# Fitting an antibody to a Saprospirales transcriptional regulator

The target is a transcriptional regulator from Saprospirales, or possibly one domain of it: MANKKEVNRVKAVLKEQGRSQSWLAEKLGYTFATVNGWCNNRNQPYLVDIVRMAELLEVAPADLIVDGAKKGKGLTESQAFTEFS

The starting binder is an antibody Fv: VH: DVQLQESGPSLVKPSQTLSLTCSVTGDSIEGVRYSWIRKFPGNRLEYMGFVDYEGDTSYNPSLKSRISITRDTSKNQYYLDLNSVTTEDTATYYCANGFFSYWGQGTLVTVSA VL: DIVLTQSPATLSVTPGNSVSLSCRASQSIGRRAHWYQQKSHESPRLLIKYASYLRSGIPSRFSGSGSGTDFTLSINSVETEDFGMYFCQQQTDSSATFGGGTKLEIK

This is the structural model for those sequences.
């Protein structure tokens, strides 16, 4: 069984903004299967794709990445320092 | 050029159903959620609910027994039905897309005997 | 349910001065606070998404900050077209909540 690790927040941000995965795929020029793989964390987007999605969705790139130190609980001290500096 | 426009009655009697239409032009409603919001006298905004791109709905609990939001993708329209209205439902009603980046102009609905 | 409390209810300012508007959430919402402007007889206009992302076309004198429960909208050197109502808002995949608003008026 493949190890399914939560690394990106693409699905969460789409849900918060009320947008479908098909809509995102069309806007990026990718297949639904590619975007679906990202949304289910089966595959990860490249960094350039994260930047493009952030611009399209009008969020900071960091909003598309799971906080690894505070998994699902908020900012780490290092992330908090960066965001408040 | 995405535009939203509310239409429907401006006056509704107590106990009746308020029915509004949101017409969307300049883009398809497929793939995006749409919501209804109202603004009361005194400038308070209340989120009412949505219908999403799969036809699933979610409603403000304070309205849950009285509200219905539907869509017709062939007409590119969304609808609001609010049952059993009272004078406390007097408000300006807005439709908006799922992240509220596009809003209709709003329509004032007065509930009065 | 999440309650957003905005303060002050009314803020009087002379054009050219800077102001900050507060929004406090009843529980942590991370960075999911969004800011809207509504002028008389107009529909709301989205200014800022996710606490600090300034929408394209919004003047750079607007900025947002905060995370968790405390959020701030700042307007540097207020201009006459900035007067009106300001609302904070949060949303999830299933609900949304607006704050009670702050009225920005000329002093």
């Amino acid at each position: 069984m493949a190890n399914k690790k939560e690394v990106n927040r693409v699905k969460a941000v789409l849900k918060e903004q009320g947008r479908s995965q098909s809509w995102l795929a069309e806007k990026l020029g990718y297949t639904f299967a590619t975007v679906n793989g990202w949304c289910n964390n089966r595959n990860q987007p490249y960094l350039v794709d994260i930047v493009r999605m952030a611009e399209l969705l009008e969020v900071a790139p960091a909003d598309l990445i799971v906080d690894g130190a505070k998994k699902g609980k908020g900012l780490t001290e290092s992330q908090a320092f960066t965001e408040f500096s | 050029d995405v535009q939203l426009q509310e239409s429907g009655p401006s006056l509704v009697k107590p106990s009746q159903t308020l029915s509004l239409t949101c017409s969307v032009t300049g883009d398809s409603i497929e793939g995006v959620r749409y919501s209804w919001i109202r603004k009361f006298p005194g400038n308070r905004l209340e989120y009412m609910g949505f219908v999403d791109y799969e036809g699933d709905t979610s409603y403000n609990p304070s309205l849950k027994s009285r509200i219905s939001i539907t869509r017709d993708t062939s007409k590119n329209q969304y609808y609001l039905d609010l049952n059993s209205v009272t004078t406390e439902d007097t408000a300006t009603y807005y439709c908006a897309n799922g992240f509220f980046s596009y809003w209709g102009q709003g329509t004032l609905v007065t509930v009065s005997a | 349910d999440i309650v957003l409390t905005q303060s002050p209810a009314t803020l009087s300012v002379t054009p050219g001065n800077s102001v900050s508007l507060s929004c406090r959430a009843s529980q942590s919402i991370g960075r999911r606070a969004h800011w809207y402007q509504q002028k008389s007889h107009e529909s709301p206009r989205l200014l800022i998404k996710y606490a600090s992302y300034l929408r394209s076309g919004i003047p750079s004198r607007f900025s947002g900050s905060g995370s968790g429960t405390d959020f701030t909208l700042s307007i540097n050197s207020v201009e006459t077209e900035d007067f009106g109502m300001y609302f904070c808002q949060q949303q999830t995949d299933s609900s949304a909540t607006f704050g009670g608003g702050t009225k920005l008026e000329i002093k």

The site spans helices and loops, chiefly target Lys15 to Trp23 and Leu57 to Asp63. Numbering is sequential along each chain. Binder residues are marked heavy-chain or light-chain, and all others are the target's. Every structure and outcome here is computed, not measured. Each design modifies the template, the best design so far.

## 1. Heavy-chain 33, light-chain 50 and 53

What happens with lysine in place of heavy-chain Arg33, histidine in place of light-chain Tyr50 and leucine in place of light-chain Tyr53? The arginine hydrogen-bonds to the Glu16 and Gly18 backbones, while the tyrosines cover Glu16, Glu58 and Val59.

Computed binding goes down sharply. No reliable pose emerges, so contacts cannot explain the loss.

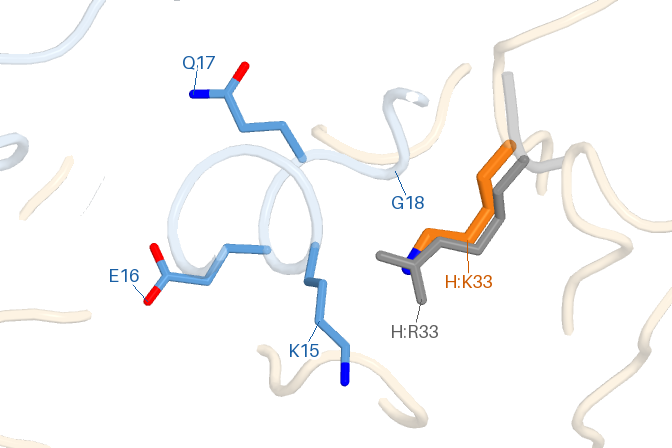
Lysine (orange) in place of heavy-chain Arg33 (gray), with target Lys15 to Gly18 (blue). Dashes in these pictures mark polar contacts in a single prediction; the text follows the consensus of the predictions, so the two can differ.

## 2. Heavy-chain 33, light-chain 32

How about tyrosine in place of that backbone-binding heavy-chain Arg33, with threonine in place of light-chain Arg32, which rests on Glu16?

Computed binding goes down. The tyrosine bonds to the Lys15 backbone instead, the threonine hardly reaches the target, and bonds to Ser20 and Glu58 vanish elsewhere. One or both arginines may help seat the antibody.

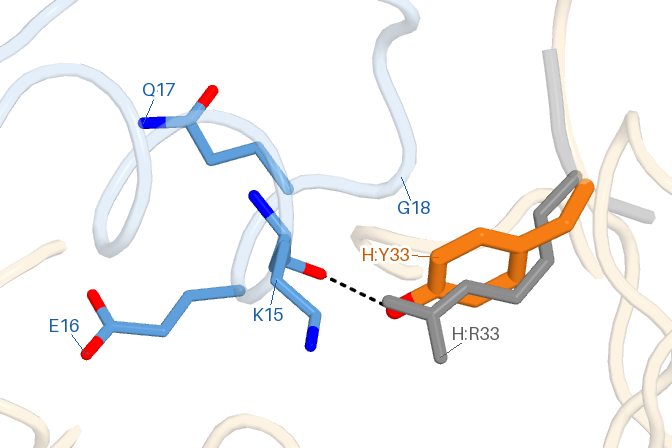
Tyrosine in place of heavy-chain Arg33, with target Lys15 to Gly18.

## 3. Heavy-chain 31, light-chain 93

Heavy-chain Gly31 pairs backbone to backbone with Ser20, and light-chain Asp93 touches Lys15. What follows from leucine in place of the glycine and glutamate in place of the aspartate?

Computed binding goes up, and this becomes the template. The leucine adds hydrogen bonding to Ser20 through its backbone and lies against Ser22 and Trp23, while the glutamate still touches Lys15. Covering the tryptophan with a nonpolar side chain plausibly helps, though neither replacement is tested alone.

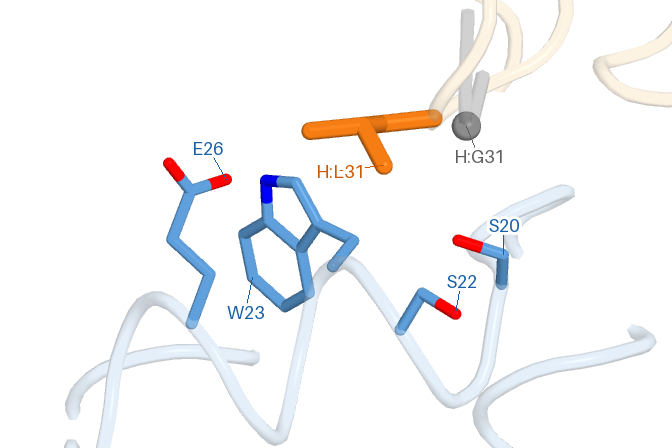
Leucine in place of heavy-chain Gly31, with target Ser20, Ser22 and Trp23.

## 4. Heavy-chain 53, light-chain 50 and 53

Heavy-chain Tyr53 lies along Gly18 to Ser20, and light-chain Tyr50 hydrogen-bonds to Glu16. What if arginine stands in place of each, with valine in place of light-chain Tyr53, which covers Glu58 and Val59?

Computed binding goes far down. Without a dependable pose, the cause stays open.

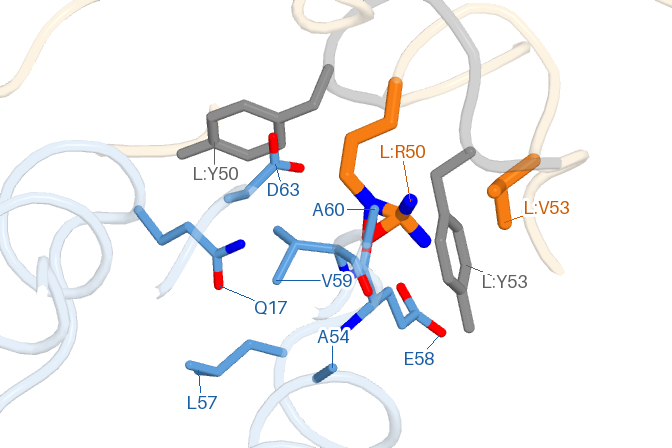
Arginine and valine in place of light-chain Tyr50 and Tyr53, with target Glu58, Val59 and Asp63.

## 5. Heavy-chain 32, light-chain 49

Heavy-chain Val32 touches Arg19 and Trp23, while light-chain Lys49 bonds to the Leu57 backbone and salt-bridges Glu58. What comes of proline in place of the valine and alanine in place of the lysine?

Computed binding goes down steeply. The pose shifts, both new residues merely graze the target, and heavy-chain Leu31 loses Ser20 and Ser22. Proline may distort the loop, and alanine cannot supply the lysine's bonds.

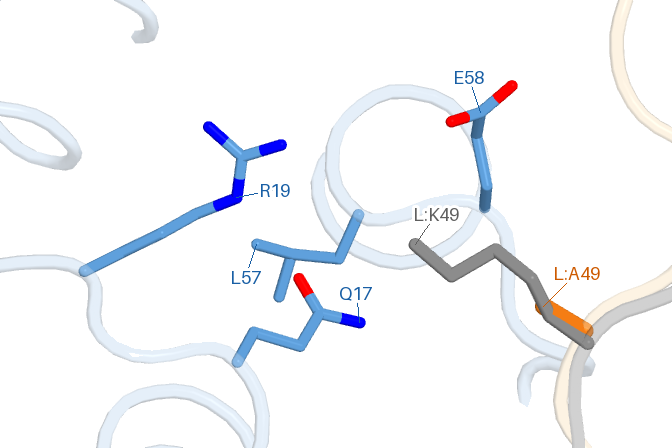
Alanine in place of light-chain Lys49, with target Leu57 and Glu58.

## 6. Heavy-chain 31 and 53, light-chain 49

Consider phenylalanine in place of heavy-chain Leu31, methionine in place of heavy-chain Tyr53 and histidine in place of light-chain Lys49. Their predecessors meet Trp23, the Gly18 loop and Glu58, respectively. Which way does it go?

Computed binding stays about level, and the template stands. Phenylalanine keeps Ser20 and Trp23, methionine touches Gly18 and Ser20, and histidine bonds to the Leu57 and Glu58 backbones. Each seems to preserve much of the old role.

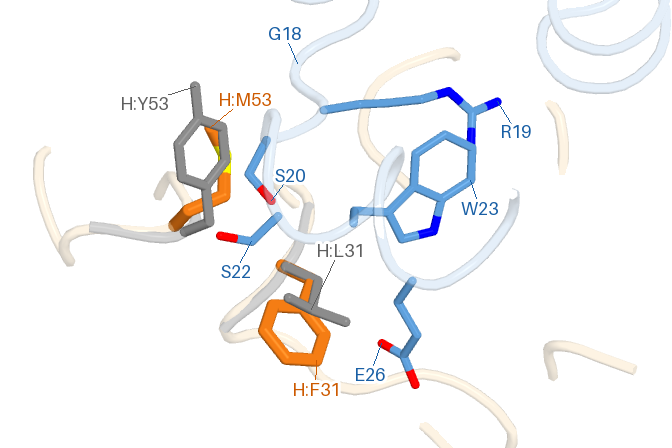
Phenylalanine and methionine in place of heavy-chain Leu31 and Tyr53, with target Gly18, Ser20 and Trp23.

## 7. Heavy-chain 32, light-chain 31 and 50

What about glutamate in place of heavy-chain Val32, lysine in place of light-chain Arg31 and serine in place of light-chain Tyr50? The valine touches Arg19 and Trp23, the arginine pairs with Asp63, and the tyrosine bonds to Glu16.

Computed binding hardly moves, so nothing is kept. Both light-chain bonds disappear, but the glutamate salt-bridges Arg19 and heavy-chain Asp27 pairs with target Lys27. Gains and losses may cancel.

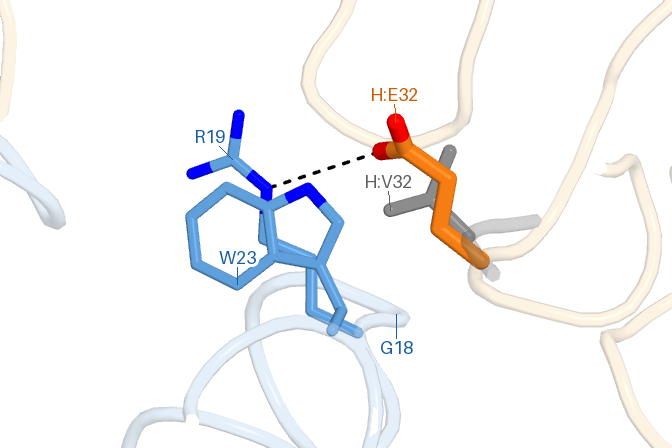
Glutamate in place of heavy-chain Val32, with target Arg19 and Trp23.

## 8. Heavy-chain 31, light-chain 53

Heavy-chain Leu31 holds Ser20, Ser22 and Trp23, and light-chain Tyr53 covers Glu58 and Val59. How does a design fare with glutamate in place of the leucine and asparagine in place of the tyrosine?

Computed binding goes down. The asparagine keeps Val59 and bonds to Asp63, but the glutamate only brushes Ser20 and Trp23. A charge probably suits the tryptophan's surface poorly.

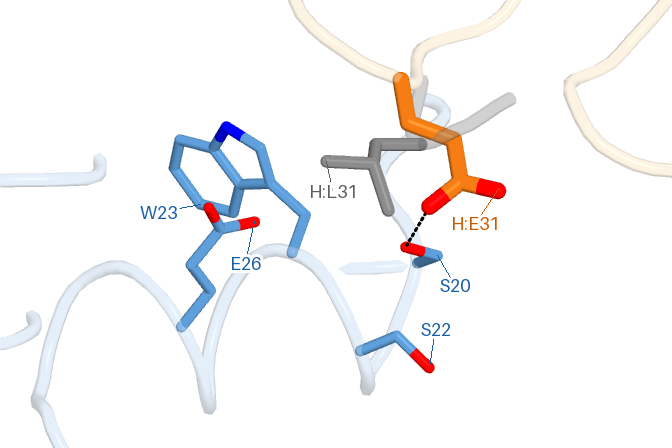
Glutamate in place of heavy-chain Leu31, with target Ser20, Trp23 and Glu26.

## 9. Heavy-chain 31 and 53

What of aspartate in place of heavy-chain Leu31, beside Ser22 and Trp23, and valine in place of heavy-chain Tyr53, along Gly18 to Ser20?

Here computed binding goes down. The aspartate retains Ser20 and Trp23 but loses Ser22, the new valine reaches only Ser20, and heavy-chain Val32 leaves Trp23. Thinner packing is the likely cost.

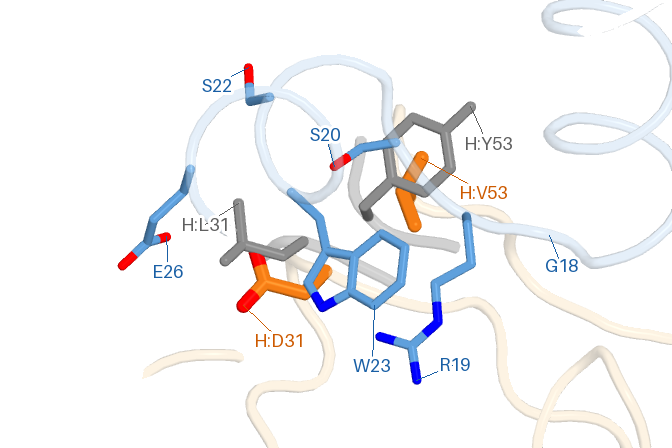
Aspartate and valine in place of heavy-chain Leu31 and Tyr53, with target Gly18 to Ser20 and Trp23.

## 10. Light-chain 32 and 53

Light-chain Arg32 rests on Glu16, and light-chain Tyr53 on Glu58 and Val59. What changes with lysine in place of the arginine and phenylalanine in place of the tyrosine?

Computed binding is about the same, and the template remains. The lysine salt-bridges Glu16 but nears the positive Arg9, perhaps an even trade. Phenylalanine keeps the packing and adds Ala60, suggesting the hydroxyl is dispensable.

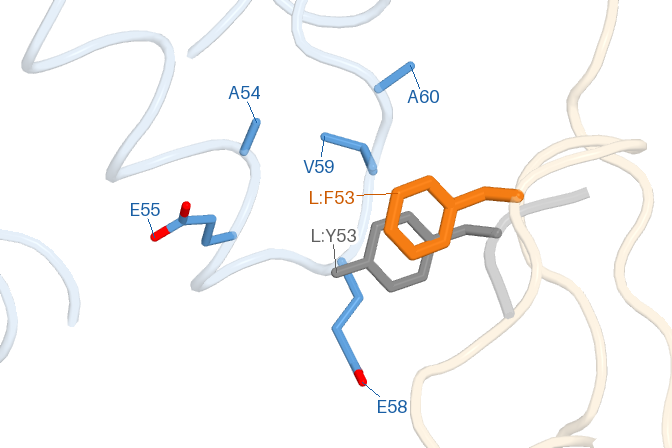
Phenylalanine in place of light-chain Tyr53, with target Glu58 to Ala60.

## 11. Heavy-chain 99, light-chain 50

Heavy-chain Phe99 leans on Gln17, while light-chain Tyr50 meets Glu16 and Val59. What does arginine in place of each do?

Computed binding goes down despite new salt bridges to Glu16, Glu58 and Asp63. Heavy-chain Arg99 sits near Arg19, light-chain Lys49 loses its Leu57 bond, and light-chain Arg55 its Glu58 bridge. The added charges may disrupt existing pairings.

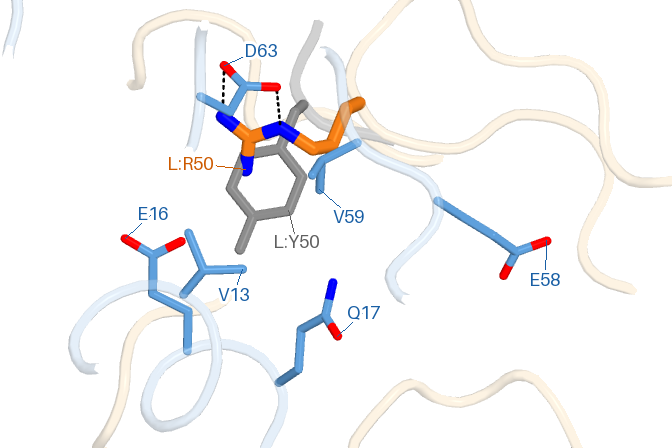
Arginine in place of light-chain Tyr50, with target Glu16, Val59 and Asp63.

## 12. Heavy-chain 31, light-chain 50

Take phenylalanine in place of heavy-chain Leu31, against Ser22 and Trp23, and leucine in place of light-chain Tyr50, a partner of Glu16. What should we expect?

Computed binding goes down a long way. Phenylalanine preserves the old contacts, whereas the new leucine touches Val59 and Asp63 without bonding to Glu16. Suspicion falls on that leucine, yet design 7 loses the same bond and holds level, so contacts explain this only partly.

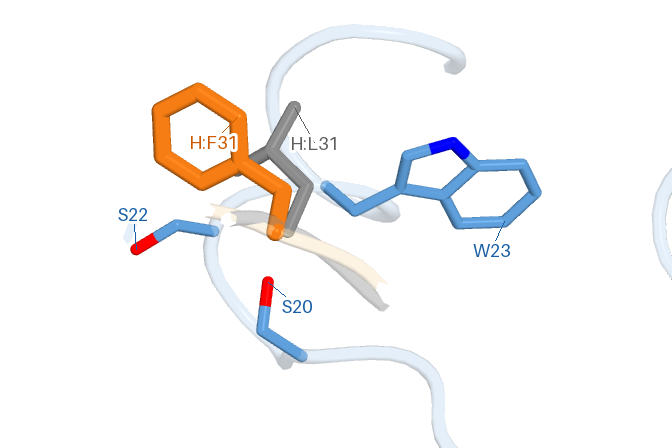
Phenylalanine in place of heavy-chain Leu31, the old binder laid onto the new pose, with target Ser20, Ser22 and Trp23.

## 13. Heavy-chain 32, 99 and 101

What results from threonine in place of heavy-chain Val32, alanine in place of heavy-chain Phe99 and aspartate in place of heavy-chain Ser101? The valine touches Arg19 and Trp23, the phenylalanine meets Gln17, and the serine has no lasting contact.

Computed binding goes up, and all three enter the template. Threonine keeps the packing, alanine pairs backbone to backbone with Gln17, and aspartate salt-bridges Arg19, although near Glu58. Closer backbone approach and charge pairing may both contribute.

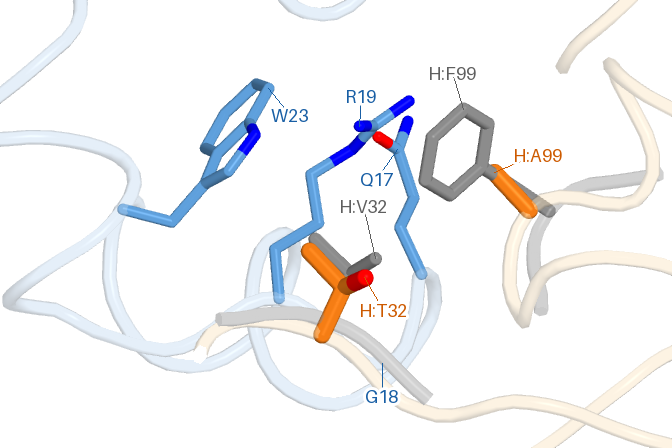
Threonine and alanine in place of heavy-chain Val32 and Phe99, with target Gln17, Arg19 and Trp23.

## 14. Heavy-chain 31, light-chain 92

Heavy-chain Leu31 lies against Ser22 and Trp23, while light-chain Thr92 skims Lys15 and Glu16. How does arginine in place of both fare?

Computed binding goes down. Heavy-chain Arg31 gains a salt bridge to Glu26 but loses Ser22, and light-chain Arg92 scarcely meets Glu16. The bridge may not repay the cost of drawing charges out of water.

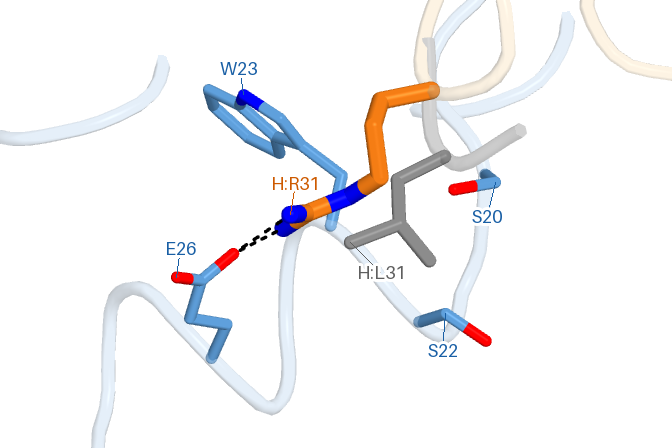
Arginine in place of heavy-chain Leu31, with target Ser22, Trp23 and Glu26.

## 15. Light-chain 30 and 53

What happens with aspartate in place of light-chain Gly30, which has no stable contact, and threonine in place of light-chain Tyr53, on Glu58 and Val59?

Computed binding is essentially unchanged, and neither is kept. The aspartate grazes Lys70 and the threonine retains Val59, so a ring seems optional here.

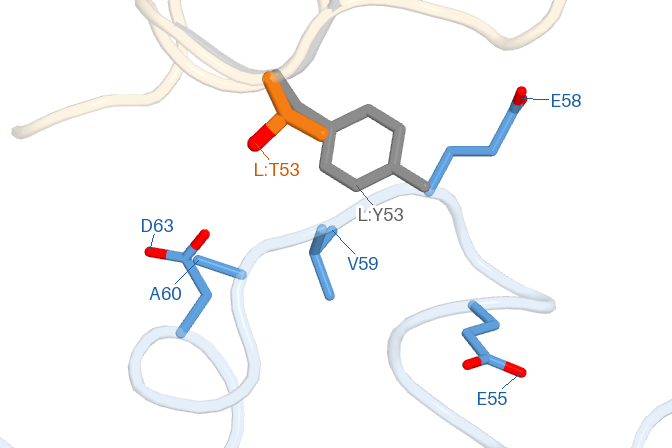
Threonine in place of light-chain Tyr53, with target Glu58 and Val59.

## What the target wants

Design 13 is the best overall: VH: DVQLQESGPSLVKPSQTLSLTCSVTGDSIELTRYSWIRKFPGNRLEYMGFVDYEGDTSYNPSLKSRISITRDTSKNQYYLDLNSVTTEDTATYYCANGAFDYWGQGTLVTVSA VL: DIVLTQSPATLSVTPGNSVSLSCRASQSIGRRAHWYQQKSHESPRLLIKYASYLRSGIPSRFSGSGSGTDFTLSINSVETEDFGMYFCQQQTESSATFGGGTKLEIK

It carries heavy-chain Leu31, Thr32, Ala99 and Asp101 with light-chain Glu93. Its computed binding is far above the start's, and its interface is confidently predicted.

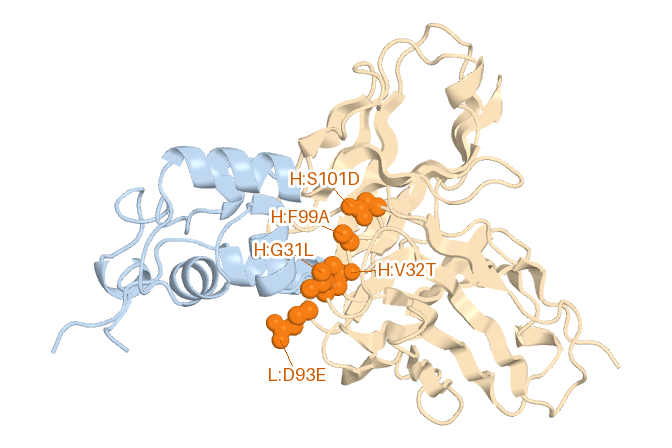
The final complex, with the target pale blue, the binder pale orange and side chains that differ from the start as orange spheres.

Because replacements always come in groups, individual preferences are inferences. The predictions favor backbone pairing from heavy-chain positions 31, 33 and 99 to Ser20, Gly18 and Gln17. Around those bonds they favor heavy-chain side chains that are nonpolar at 31, compact at 32, large at 53, small at 99 and acidic at 101, with arginine retained at 33.

Facing the acidic Glu16, Glu58 and Asp63, they favor keeping light-chain Tyr50, a hydrogen-bond donor at light-chain 49 and the existing positive charges at light-chain 31, 32 and 55. Light-chain 53 appears more forgiving. They disfavor designs with a charge at heavy-chain 31, proline at heavy-chain 32 alongside alanine at light-chain 49, or arginine, histidine or leucine at light-chain 50. A new salt bridge is no guarantee of stronger predicted binding.